Scientist: A loop cysteine sits amid the site on our target, a flavodoxin-like domain-containing protein from Alteromonadaceae.

The target is: MNKVAILVGSVYGAAEELGEYIAGELADNTITQVFTDAALADVLSYAPTVWVVVTSTTGLGDIPDNLLGLFEEMKTEFPDLSHAKYAVVAMGDSTYVDSYCGAGKKFDELLKQLTAKPLQDRLEIDACETMDPVDYAQGWVKDLAVNID

The starting nanobody is: EVQLVESGGGLVQPGGSLRLSCAASGVTSSNNGMGWFRQAPGKGREFVATHSVYYGIGRTNYADSVKGRFTISRDNAGNSVYLQMNSLRAEDTAVYYCLFRNYVGGSPFDRIEYWGQGTQVTVSS

Predicted starting complex, target first:
Amino acid sequence: MNKVAILVGSVYGAAEELGEYIAGELADNTITQVFTDAALADVLSYAPTVWVVVTSTTGLGDIPDNLLGLFEEMKTEFPDLSHAKYAVVAMGDSTYVDSYCGAGKKFDELLKQLTAKPLQDRLEIDACETMDPVDYAQGWVKDLAVNID
Amino acid sequence: EVQLVESGGGLVQPGGSLRLSCAASGVTSSNNGMGWFRQAPGKGREFVATHSVYYGIGRTNYADSVKGRFTISRDNAGNSVYLQMNSLRAEDTAVYYCLFRNYVGGSPFDRIEYWGQGTQVTVSS
């Protein structure tokens, strides 16, 4: 049975809500845990077979503080994730063209550098156009559940 | 409670112009957005334009289908938003809804949305 780590970059907001939605949709067929403010050692001790990143973008393209520490540890420690698969939900606002979905793009790039294998294309969610992120993501999350199986 | 009142819809020939107005009351947040979505018959609501103030910076955004033809503006107090629609086409026919977004958290998705009643725009010869 796959162990899924959902890594959330949000300050009490939409990315956390979407992360919990994904956990609920995967619960019947996986062991799934949502992480916020996690240290790399804690995530590695959980030993996930699947890494799912769900992150908003703060400032002008920055990774939210509650995910930034993990991101920097992963860059420094450079763990071998060649046995893991991943997926990314990148949330942004197209009003700010230069920084659109910057946090999710950075994490996607890092996971590739750590040799994790993507399960599917990154989902990009635009705050400008999107009324409900969970509703917008439903099809992508169904594909994720199939691809993990 | 934020309330929105739209006006300015109507019937216009292709190539014509209309100006939509929306007045907001009950606004209490300095981080907010106002704008327009539209809904054509048999379709979902789609984005048209926004003017947002976020961390003290005002910015506009437009759907690709209306760029160069529509212009969004807000009054100095930020309580009313306007949509100048030029070079109208049959495919612009829709109910146009005013939107107010009150940003309440650390990301643009952390918001409360308020919607107007809609105003009909019909582009027909």

Colleague: Numbering each chain sequentially, that is target C128, touched by the nanobody's framework residues F47 and N61 and by R101 in CDR3. All structures and binding effects here are model predictions, so experiments might show otherwise.

Scientist: In CDR2, Y54 grazes target Y96, and R59 rests against target T95 and Y96. Does Y54→F + R59→K improve recognition?

Colleague: Yes, predicted recognition improves, making this variant the incumbent. Both positions keep their contacts, while binder P108 loses target A127, so the contacts don't explain the gain.

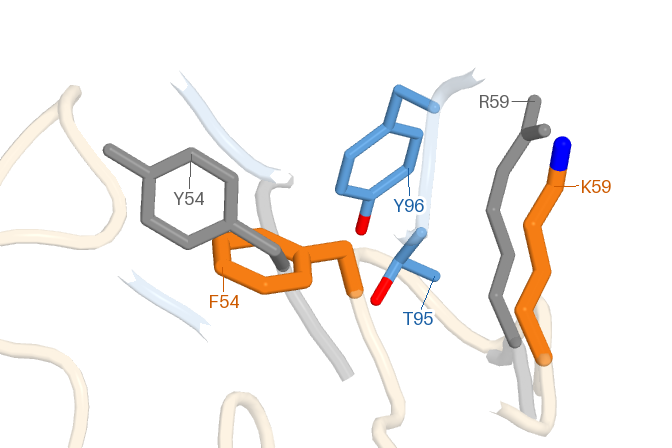
Y54→F + R59→K beside target T95 and Y96, with old side chains gray, new ones orange and target residues blue. The close-ups each come from a single predicted structure, whose polar contacts are dashed; only those that persist from model to model count as bonds in the text.

Scientist: In CDR3, R101 hydrogen-bonds to the target backbone at A127 and C128, while F109 nestles among target residues including A14, M91, I125 and P133. Would R101→G + F109→E bind more weakly than the incumbent, or more strongly?

Colleague: Far more weakly, the model predicts, and no reliable pose emerges. Glycine cannot replace arginine's side-chain bonds, and glutamate probably suits that hydrophobic patch poorly.

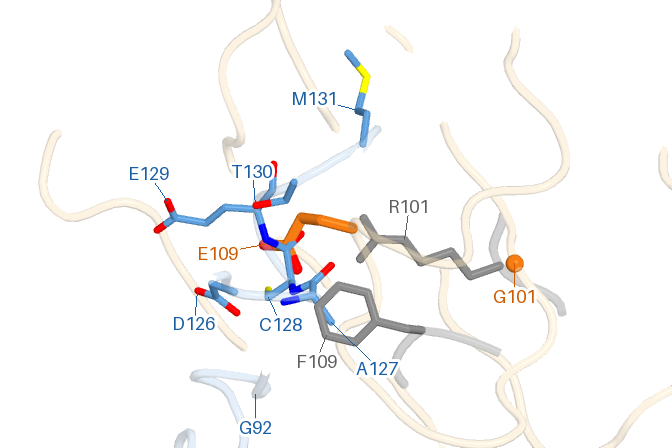
R101→G + F109→E, overlaid on the earlier pose near target A127 and C128.

Scientist: Binder S107 grazes target S56 and T57, binder D110 grazes target Y12, and binder R111 hydrogen-bonds to the target backbone at A127 and T130. Claim: S107→I + D110→I + R111→L binds better. Agree or disagree?

Colleague: Disagree; predicted binding is far worse, with no dependable placement. These greasy side chains cannot hydrogen-bond, which may matter most at binder position 111.

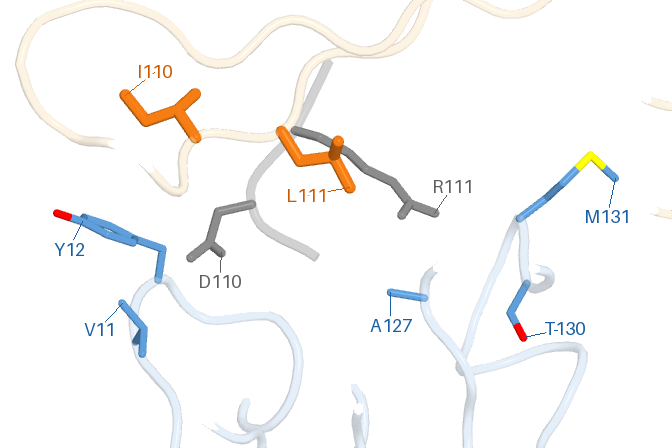
D110→I + R111→L, overlaid on the earlier pose near target Y12, A127 and T130.

Scientist: Binder K59 lies against target T95 and Y96; in CDR3, G105 lacks steady contact and D110 skims target Y12. Does K59→T + G105→F + D110→I improve recognition?

Colleague: No, modelled recognition worsens greatly, leaving the pose uncertain. Threonine's shorter reach or an altered CDR3 shape could be responsible.

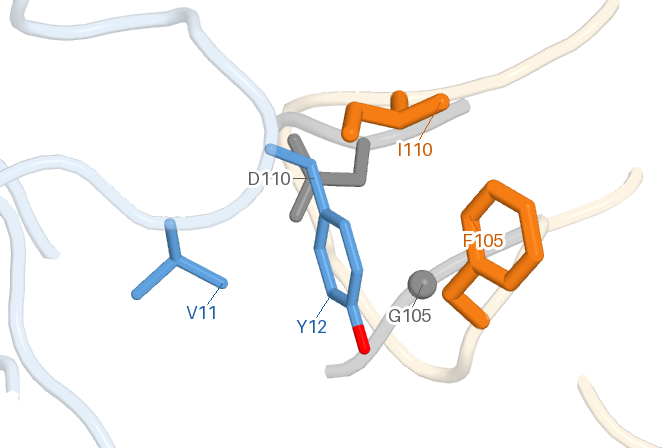
G105→F + D110→I near target V11 and Y12.

Scientist: Binder G106 has no steady partner, while F109 occupies the target's hydrophobic patch. Would G106→V + F109→L weaken binding or strengthen it?

Colleague: Weaken it sharply, by prediction, with no trustworthy pose. Leucine may fill the patch less fully than a ring, and valine may restrict the loop.

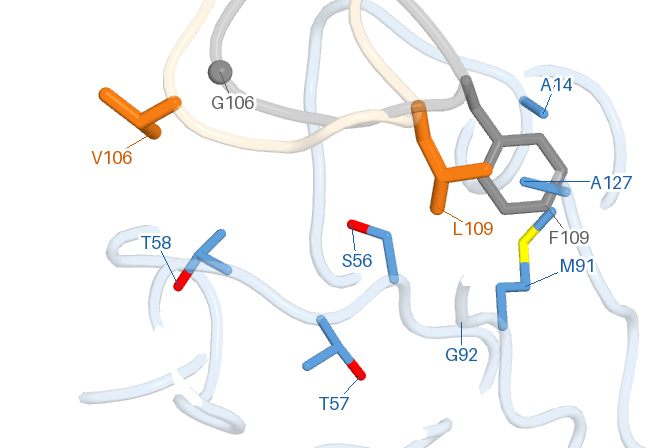
G106→V + F109→L near target A14, T57 and M91.

Scientist: Binder R101 bonds to target A127 and C128, and binder S107 brushes target S56 and T57. Claim: R101→Q + S107→H beats the incumbent. Agree?

Colleague: Disagree; computed binding is much worse, and placement is unclear. Glutamine can donate hydrogen bonds, but may lack the reach or charge for this acidic target loop. Histidine's share is unknown.

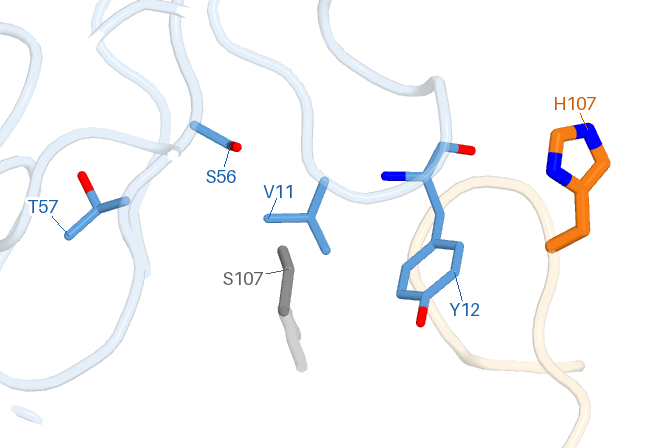
S107→H, overlaid on the earlier pose near target Y12, S56 and T57.

Scientist: Does R101→Q + F109→L, changing that same backbone partner and the ring against target M91, improve recognition?

Colleague: No, predicted recognition falls steeply, without a convincing pose. Both polar and hydrophobic contacts may suffer, though neither mutation is isolated.

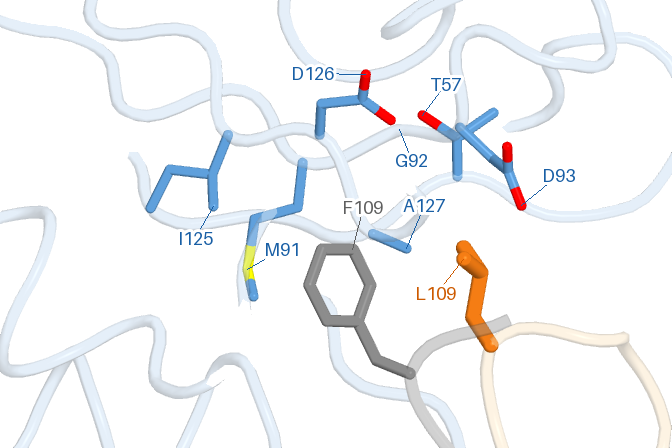
F109→L, overlaid on the earlier pose near target M91, I125 and A127.

Scientist: G33 in CDR1 and I57 in CDR2 lack steady contacts, and binder S107 brushes target S56 and T57. Would G33→A + I57→G + S107→R bind more weakly or more strongly?

Colleague: Far more strongly, the model predicts, and it becomes the incumbent. Binder R107 hydrogen-bonds to target S10 and the backbone of V11 and Y12, while binder A33 and G57 still lack steady partners. The pose shifts: binder S52 bonds to target T95's backbone, binder F54 meets that threonine, and binder K59 trades target T95 and Y96 for S94's backbone. Binder R101 releases target A127. Arginine's reach into another target loop plausibly helps, but the other mutations could contribute by reshaping the nanobody.

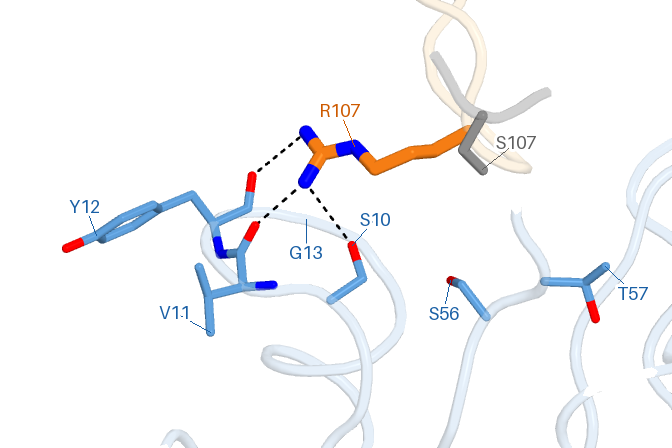
S107→R beside target S10, V11 and Y12.

Scientist: Binder Y103 hydrogen-bonds to target T95 and leans on Y96, while binder R101 and R111 hold the target backbone at C128, A127 and T130. Claim: R101→L + Y103→R + R111→V binds better than the new incumbent. Agree or disagree?

Colleague: Disagree; expected binding is far worse, and the pose is unresolved. Losing both arginines' hydrogen bonds along with an aromatic surface is a likely cause.

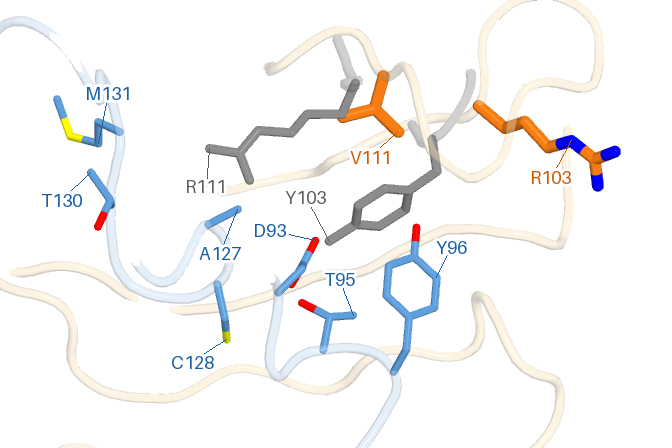
Y103→R + R111→V, overlaid on the earlier pose near target T95, Y96 and T130.

Scientist: S52 in CDR2 bonds to target T95's backbone, and binder F109 covers the hydrophobic patch. Does S52→Y + F109→V improve recognition?

Colleague: No, it is predicted to worsen greatly, with no credible placement. Tyrosine may crowd serine's spot, and valine may leave the patch underfilled.

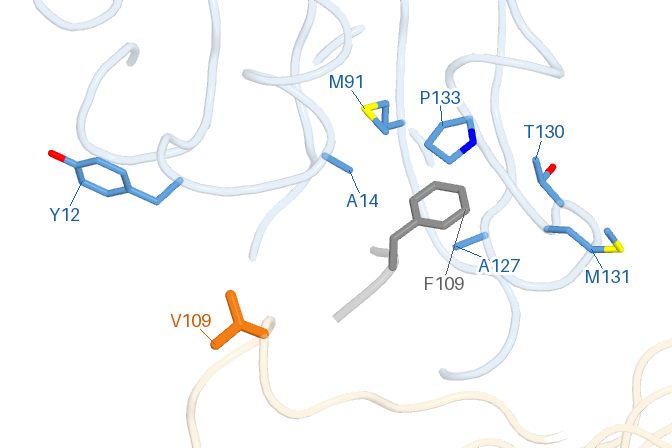
F109→V, overlaid on the earlier pose near target A14, M91 and P133.

Scientist: Binder Y103 meets target T95 and Y96, binder R107 holds the target's S10 loop, and binder F109 fills the patch. Would Y103→W + R107→Y + F109→Y be a weaker binder or a stronger one?

Colleague: Much weaker in the prediction, with no reliable contacts to inspect. Tyrosine probably cannot reproduce arginine's hydrogen bonds, and the enlarged aromatics may fit badly.

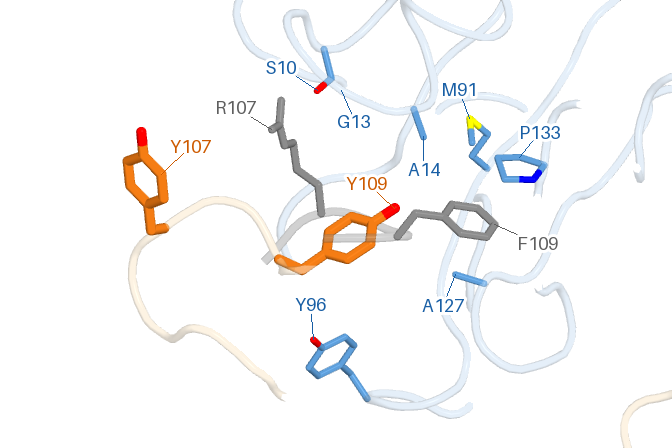
R107→Y + F109→Y, overlaid on the earlier pose near target S10, A14 and M91.

Scientist: T50 in CDR2 skims target C128, whose backbone bonds to binder R101. Claim: T50→R + R101→S is the better binder. Agree?

Colleague: Disagree; modelled binding is far worse, and no firm pose appears. Serine is probably too short to keep that bond, and the new arginine may crowd the cysteine.

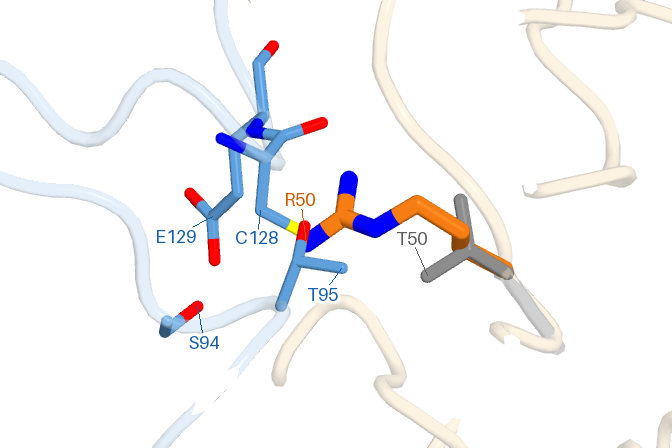
T50→R, overlaid on the earlier pose near target S94, C128 and E129.

Scientist: Binder K59 bonds to target S94 and forms a salt bridge with target D98, while binder R107 and R111 grip the target's S10 and A127 loops. Does K59→R + R107→S + R111→A improve recognition?

Colleague: No, computed recognition drops sharply, leaving placement in doubt. Binder position 59 keeps its charge, so shortening the CDR3 arginines seems the likelier cause.

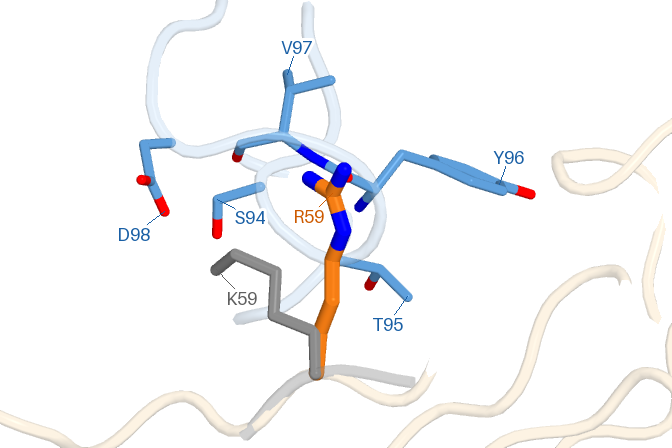
K59→R, overlaid on the earlier pose near target S94, V97 and D98.

Scientist: Return to binder S52, bonded to target T95, and binder F109, in the patch. Would S52→P + F109→Y weaken binding or strengthen it?

Colleague: Weaken it greatly, the model predicts. Binder P52 has no steady contact, and binder Y109 stays on the patch, losing target I125 but hydrogen-bonding to target T130's backbone. Binder K59 loses its hydrogen bond and salt bridge, and binder R107 its bond to target Y12. Binder T50, R101 and Y103 gain contacts with target C128, A127 and D93, respectively, apparently without compensating. Proline may disturb CDR2, and the added hydroxyl may suit the patch poorly.

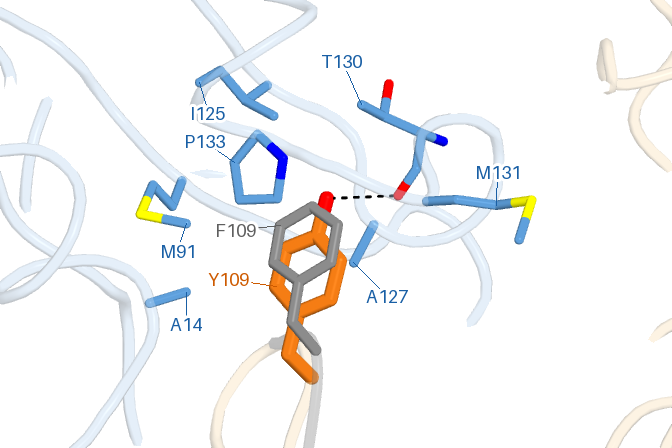
F109→Y among target A14, M91, I125 and T130.

Scientist: Binder F54 and Y103 lie against target T95 and Y96, with Y103 also hydrogen-bonding to the threonine; binder G105 grazes target Y96. Claim: F54→W + Y103→F + G105→Y binds better. Agree or disagree?

Colleague: Disagree; predicted binding is far worse, with no settled pose. Phenylalanine lacks the bonding hydroxyl, and the added bulk elsewhere may crowd this target loop.

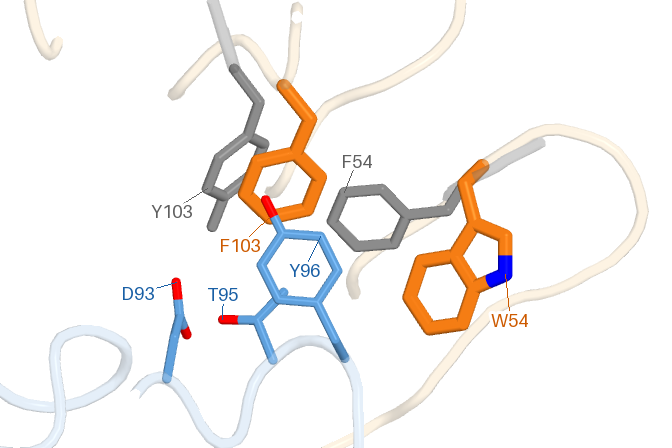
F54→W + Y103→F, overlaid on the earlier pose near target D93, T95 and Y96.

Scientist: Which design is best overall?

Colleague: The one carrying G33→A + Y54→F + I57→G + R59→K + S107→R. It is predicted to bind far better than the start, with a confidently modelled interface.

Its sequence is: EVQLVESGGGLVQPGGSLRLSCAASGVTSSNNAMGWFRQAPGKGREFVATHSVFYGGGKTNYADSVKGRFTISRDNAGNSVYLQMNSLRAEDTAVYYCLFRNYVGGRPFDRIEYWGQGTQVTVSS

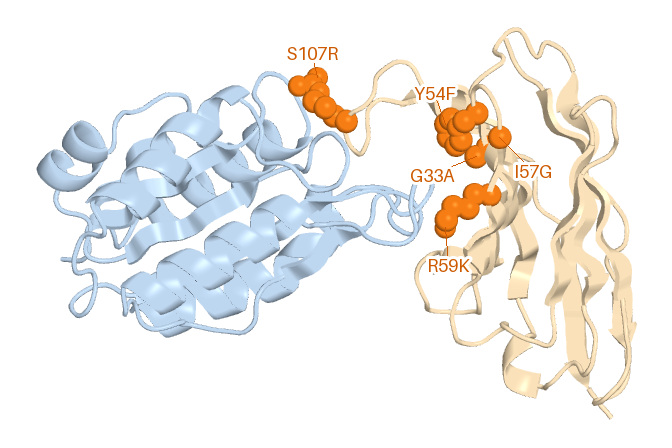
The final complex, with the target pale blue, the binder pale orange and side chains that differ from the start as orange spheres.

Scientist: What does this target want from a binder?

Colleague: The predictions favor a hydrophobic anchor surrounded by hydrogen bonds to the target's loop backbones. In CDR3, that means F109 on target A14, M91, I125 and P133, plus long, positively charged donors: R101 for target C128, R111 for target A127 and T130, and R107 for target S10 through Y12.

Along the target's S94 to D98 loop, they favor the binder's small polar S52 and N61, aromatic F54 and Y103, and K59 for the salt bridge. Framework F37, R45, F47 and W115 cover target C128, E129 and M131.

They disfavor shortening those CDR3 arginines, making binder F109 smaller or more polar, and adding bulk at binder S52, G105 or G106. Because the mutations always come in groups, each preference remains an inference.